Engineer: A tryptophan on a target helix sits among several binder side chains at this site. The target is a RelE/ParE family toxin from Dietzia, possibly one domain of it, and the binder is a 70-residue minibinder.

Target: MATFRLSESARDDIASILWWSFEQFGDQARKRYEALIVAAIRDAASASDVPGLVERPELGDGVVSWHLSNSRGRSSGGRVGRPRHFLVCRFDGGVLVVGRVLHDAMDVGQHVDPAHDWD

Starting binder: NEIEEKIKKAKEKAKKELQKIVEDLNKSSDELNSEEGLVILMSAIRKVLDRVGKIIKILREAEEIEKAKQ

A model of the two together, with the target as the first chain:
């Protein structure tokens, strides 16, 4: 069983992404993206050595990212065609902490607040 | 038009409700394990979005009936 925690910022990000998906593409697209986000969190939490985890030292010591595209084959509810988001994570005592869920076109350094995004 | 305004208002209300639900969860979730917290978050989001989706569908269907009478 993988252990993980979502920060407050990550919960806000998820809600915003699902609202945006619903608003722009409808409820079926939102359901697919919901399933993909769940799969991605579980995938990232399940292994420290999985090839999809990319080290991001510029964001902080131990920070890694997991692009949602790495989980496309594992989500339920249908396939998301071109996922555009990634998880910003780090391990804290063996627990994966998801600090943010960001769009891959963003400047990540401007959107991660070390003081707030890991609680 | 009147139906589009009703749809806009329903979306605005749902967005505010979703934001409030996340705020409330953030205040109360520290004692839940992370798997339970994720399930609770996703269930709450889904419930709001399913409800507003049904409202929009009803409003769109009413609009189509009115157009057919013209």
């Amino acid at each position: 069983m993988a252990t993980f925690r979502l920060s407050e910022s990550a919960r806000d990000d998820i809600a915003s992404i699902l609202w945006w998906s619903f608003e722009q593409f409808g409820d079926q697209a939102r359901k697919r993206y919901e399933a993909l986000i769940v799969a991605a969190i579980r995938d990232a939490a399940s292994a420290s050595d999985v090839p999809g985890l990319v080290e991001r030292p510029e964001l902080g010591d131990g920070v890694v990212s997991w692009h949602l595209s790495n989980s496309r084959g594992r989500s339920s509810g249908g396939r998301v065609g071109r996922p555009r988001h990634f998880l910003v994570c780090r391990f804290d005592g063996g627990v994966l902490v998801v600090g943010r869920v960001l769009h891959d076109a963003m400047d990540v350094g401007q959107h991660v607040d070390p003081a707030h995004d890991w609680d | 038009n009147e139906i589009e305004e009703k749809i806009k208002k329903a979306k605005e209300k749902a967005k505010k409700e979703l934001q409030k639900i996340v705020e409330d969860l953030n205040k109360s979730s520290d004692e839940l394990n992370s798997e339970e917290g994720l399930v609770i978050l996703m269930s709450a989001i889904r419930k709001v979005l399913d409800r507003v989706g049904k409202i929009i569908k009803i409003l769109r269907e009413a609009e189509e009936i009115e157009k057919a009478k013209q």

Analyst: Both the structures and the binding outcomes here are computed, not measured.

Engineer: Binder K15 in helix 1 lies against that tryptophan, target W19, and binder G53 in helix 2 grazes target F22. Can I order K15→V with G53→A without worrying about losing binding?

Analyst: Yes, predicted binding improves, making this the current lead. V15 still meets W19, while A53 rests against target F22 and D27. Alanine's methyl may fill a gap and steady the helix, though either change could be responsible.

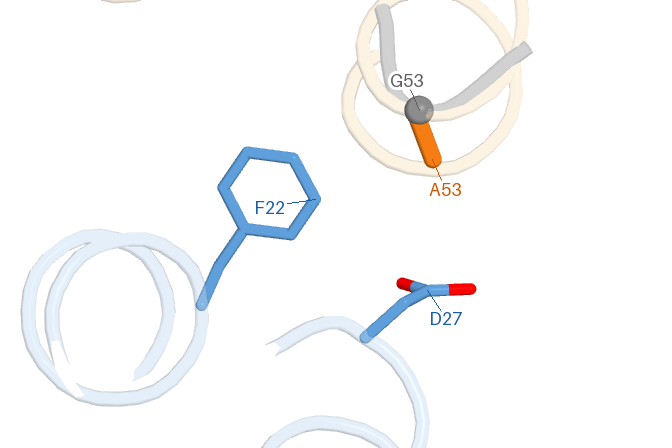
G53→A beside target F22 and D27, with the old side chain gray, the new one orange and target residues blue. These views use one predicted model apiece and draw its polar contacts as dashes; the description keeps to bonds found in a majority of the models.

Engineer: Binder S29 skims target R11, L38 nestles against target F4, V38 and I41, and D50 pairs with target R30 near the like-charged D27. Do S29→F, L38→S and D50→W leave binding better or worse than the current lead's?

Analyst: Far worse, as predicted, with no reliable placement. Serine probably leaves a hydrophobic patch uncovered, and the aromatics may crowd it out of position.

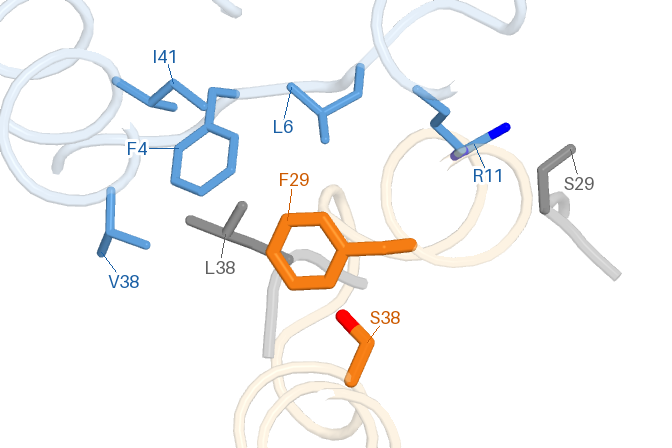
L38→S and S29→F overlaid on the earlier pose, with target F4, R11, V38 and I41.

Engineer: Binder K11 touches target W19 and forms a salt bridge with E23. Binder R46 bridges to target E34, near the positive R30. Does K11→Y with R46→L give better affinity?

Analyst: No, much poorer predicted affinity, and the pose is uncertain. Neither replacement can form a salt bridge, a plausible combined cost.

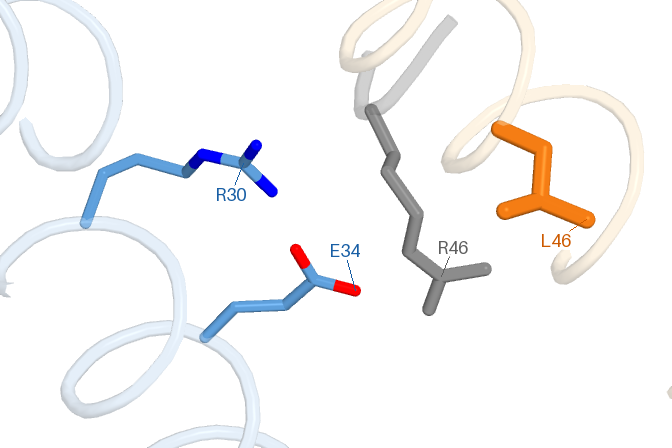
R46→L overlaid on the earlier pose, with target R30 and E34.

Engineer: Binder E35 pairs with target R42, and L38 covers the target's F4 patch. Sort E35→F with L38→M: stronger binder, weaker binder or no change?

Analyst: A much weaker binder in the prediction. M38 keeps the patch and reaches target L6, but F35 only brushes target F4 and R42. Binder L25 gains a backbone hydrogen bond to target R11, while binder L49 loses target L18. The missing salt bridge may contribute.

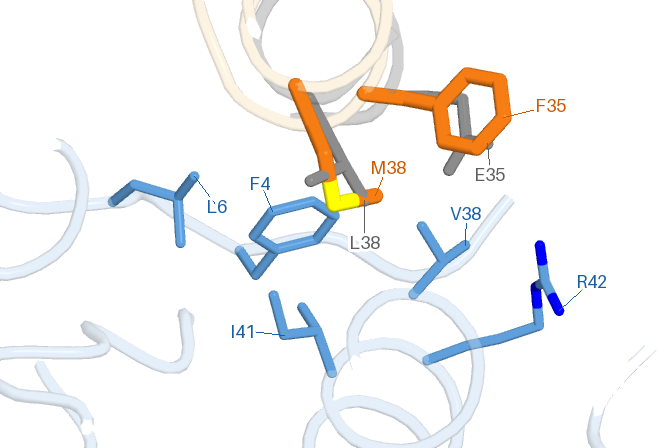
L38→M and E35→F with target F4, L6, V38, I41 and R42.

Engineer: Binder S34 hydrogen-bonds to target F4's backbone, and I56 leans on target F22. Evaluate the effect of S34→G with I56→L on affinity.

Analyst: Predicted affinity increases, and this becomes the current lead. L56 stays on F22, and G34 only skims target F4 and R5. Binder N33 gains a backbone hydrogen bond with target L6, binder L32 gains one to target R11, and binder L25 settles against R11. Glycine may let this stretch approach the target's strand.

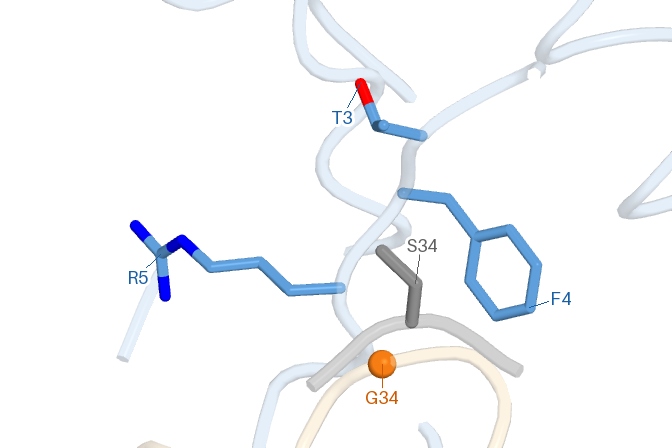
S34→G beside target T3, F4 and R5.

Engineer: Take that G34, by the target's strand, and binder K11, at target W19 and E23. By your best estimate, do K11→R and G34→M strengthen, weaken or preserve binding?

Analyst: They weaken it greatly by this estimate, leaving no trustworthy pose. Arginine keeps the charge, so I suspect methionine's bulk beside the strand.

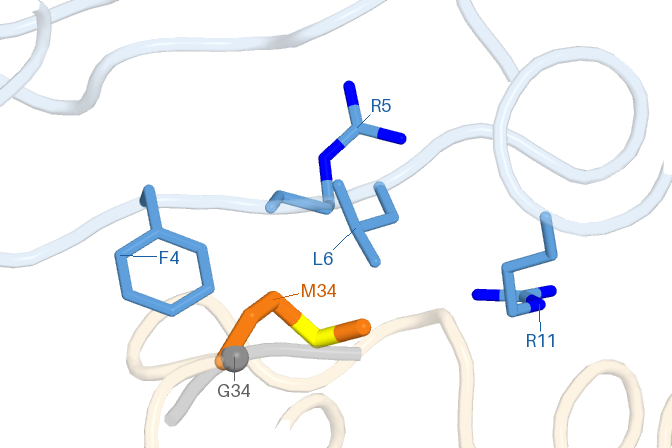
G34→M with target F4, R5, L6 and R11.

Engineer: Binder L25 rests on target R11, G37 has no steady contact, and D50 sits between target R30 and D27. Can I order L25→V, G37→T and D50→T without losing binding?

Analyst: Yes, binding is expected to improve, so this is now the current lead. V25 and T37 lightly touch R11, and T50 grazes D27 and R30. The salt bridge goes, as do the backbone bonds from binder L32 and N33. Relieving repulsion from D27 may help, but the contacts don't clearly explain the gain.

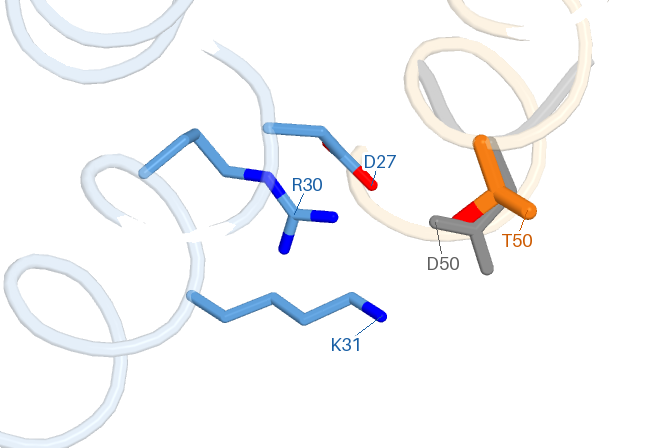
D50→T near target D27, R30 and K31.

Engineer: Binder L18 meets target W19, M42 spans target I14, L18, E34, I37 and V38, and I45 covers target A15 and L18. Is binding better or worse with L18→I, M42→R and I45→Y?

Analyst: Far worse in the model, which finds no convincing arrangement. A charge and a large ring probably suit this mostly hydrophobic center poorly.

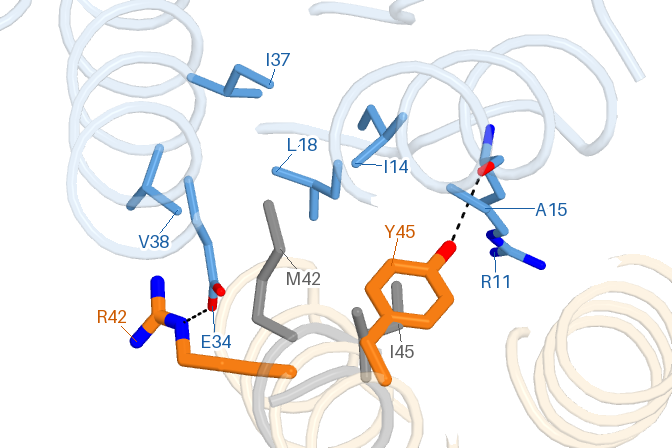
M42→R and I45→Y with target I14, A15, L18, E34, I37 and V38.

Engineer: Binder R46 pairs with target E34 and lies against R30, while T50 brushes target D27 and R30. Does R46→S with T50→S give better affinity?

Analyst: No, about equal predicted affinity, so the current lead stays. Both serines hydrogen-bond to R30. Binder E35 gains target F4, and binder M42 loses target L18. The new bonds and reduced repulsion may offset the lost salt bridge, which leucine at 46 could not do by hydrogen bonding.

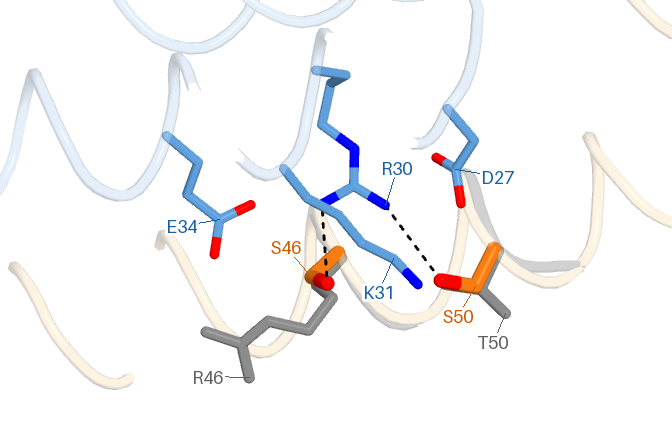
R46→S and T50→S with target D27, R30 and E34.

Engineer: Binder N26 touches target E8 and hydrogen-bonds to R11, T50 skims target D27 and R30, and V52 meets target F22. Which bin for N26→A, T50→S and V52→A?

Analyst: Weaker binder, as computed. A26 only grazes R11, S50 stays marginal, and A52 still reaches F22. Since T50→S also appears in the neutral mutant, the lost hydrogen bond or the smaller side chain at 52 seems likelier to matter.

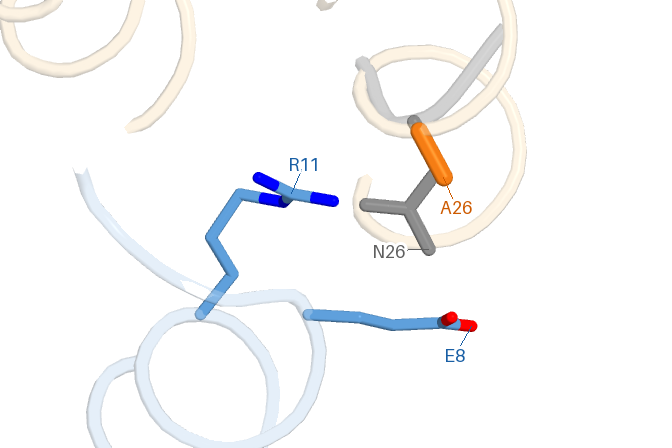
N26→A with target E8 and R11.

Engineer: Binder E35 bridges to target R42, and L49 sits among target L18, W19, F22 and R30. How do E35→L and L49→Y affect affinity?

Analyst: Predicted affinity decreases sharply, with no dependable pose. The bridge is again impossible, and tyrosine may overfill the pocket.

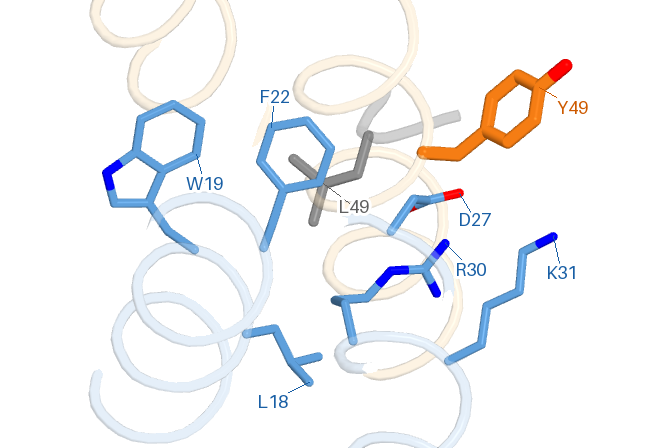
L49→Y overlaid on the earlier pose, with target L18, W19, F22 and R30.

Engineer: Binder L41 lies along target R11 and I14, and I45 against target A15 and L18. Does L41→A with I45→L strengthen, weaken or preserve binding?

Analyst: It weakens binding severely by this estimate, and placement is unresolved. Alanine likely leaves a hollow, and leucine branches differently from isoleucine.

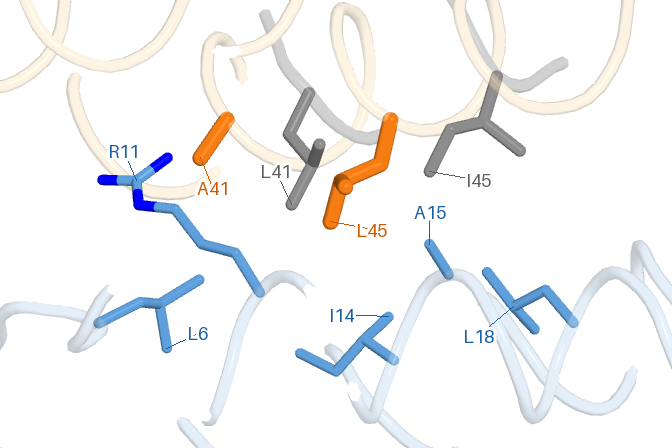
I45→L and L41→A with target R11, I14, A15 and L18.

Engineer: Binder N26 and L41 both contact target R11, and L49 occupies the pocket by target W19 and F22. Can I safely order N26→I, L41→V and L49→A?

Analyst: No, predicted binding drops steeply, without a credible pose. Shortening both leucines probably removes buried surface, and isoleucine cannot supply asparagine's hydrogen bond.

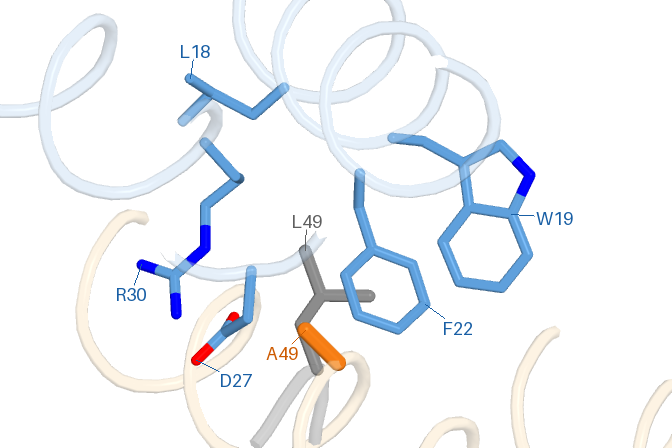
L49→A with target L18, W19, F22 and R30.

Engineer: Binder V22 touches target R11 and D12, V25 skims R11, and L49 fills that same pocket. Better or worse with V22→A, V25→I and L49→G?

Analyst: Predicted to be far worse, with the pose in doubt. Glycine would empty the pocket and could loosen the helix. Larger and smaller replacements at 49 both accompany losses, though never alone.

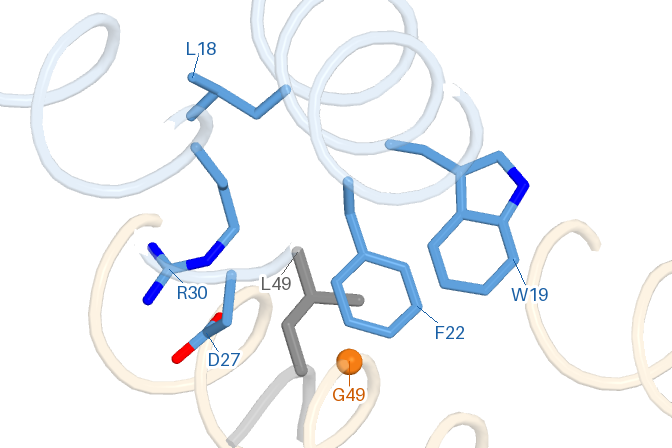
L49→G with target L18, W19, F22 and R30.

Engineer: Binder S29 grazes target R11, M42 covers the center around target I14 and I37, and V52 meets target F22. Do S29→T, M42→P and V52→S give better affinity?

Analyst: No, far poorer computed affinity, and no settled complex. Proline likely disrupts helix 2 while giving up methionine's reach.

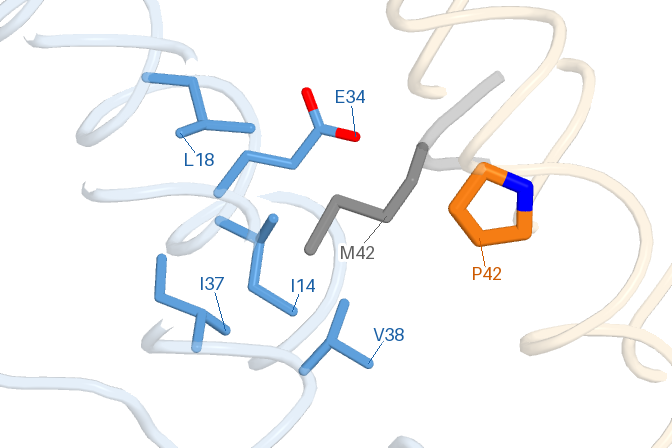
M42→P overlaid on the earlier pose, with target I14, L18, E34, I37 and V38.

Engineer: Binder A14 rests against target W19, and S29 brushes target R11. Stronger, weaker or unchanged with A14→I and S29→A?

Analyst: A weaker binder, by prediction. The binder's I14 still meets W19 and its A29 still brushes R11, so the contacts don't explain it. Isoleucine may be too bulky there.

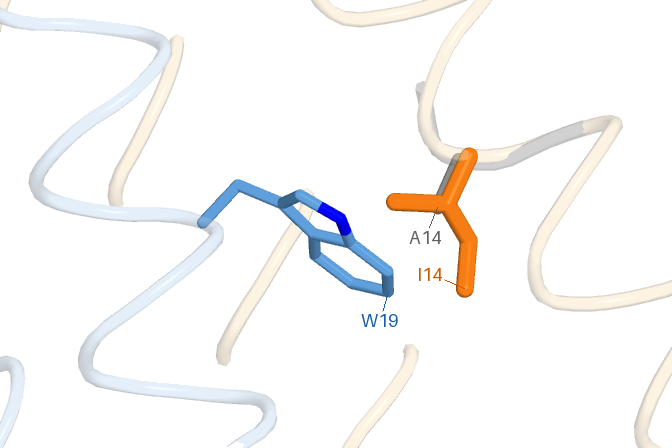
A14→I beside target W19.

Engineer: Binder G34 skims target F4 and R5, and L38 contacts target F4, L6, V38 and I41. What do G34→I and L38→V do to affinity?

Analyst: Modelled affinity decreases greatly, with no reliable pose. Isoleucine may crowd the strand, as suspected for methionine, while valine may fall short of the patch.

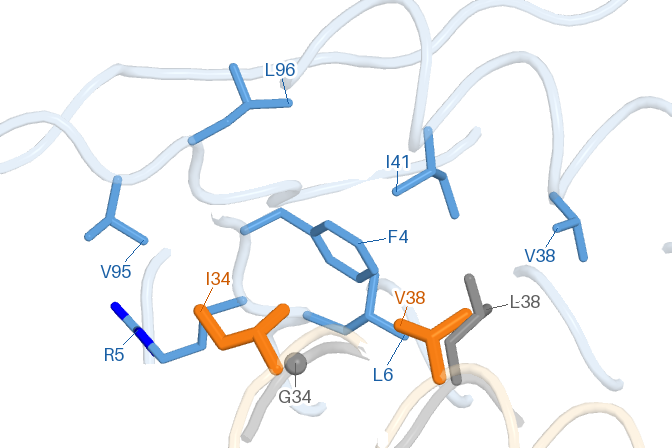
L38→V and G34→I overlaid on the earlier pose, with target F4, R5, L6, V38 and I41.

Engineer: Which design comes out best overall?

Analyst: The one carrying K15→V, L25→V, S34→G, G37→T, D50→T, G53→A and I56→L. Its predicted binding is far better than the starting binder's, and its interface is modelled with confidence.

Final binder: NEIEEKIKKAKEKAVKELQKIVEDVNKSSDELNGEETLVILMSAIRKVLTRVAKILKILREAEEIEKAKQ

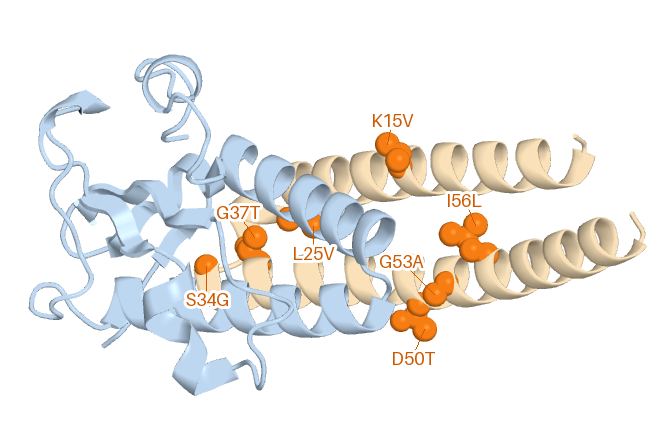
The final complex, with the target pale blue, the binder pale orange and side chains differing from the start as orange spheres.

Engineer: What does this target want from a binder?

Analyst: The predictions favor a closely fitted hydrophobic stripe on binder helix 2: L38, L41, M42, I45 and L49, running from target F4 to F22. Binder A14, V15 and L18 surround target W19, while binder V52, A53 and L56 cover F22.

At the edges, they favor keeping binder K11 for target E23, E35 for target R42, and N26 for target R11. Binder position 34 appears to need little or no side chain, and 50 suits a small, neutral, polar one. Position 46 tolerates serine, at least alongside S50.

They disfavor shrinking the stripe, adding charge, aromatic rings or proline to it, and replacing edge charges with hydrophobic groups. Because changes always come in combinations, each single-position preference remains an inference.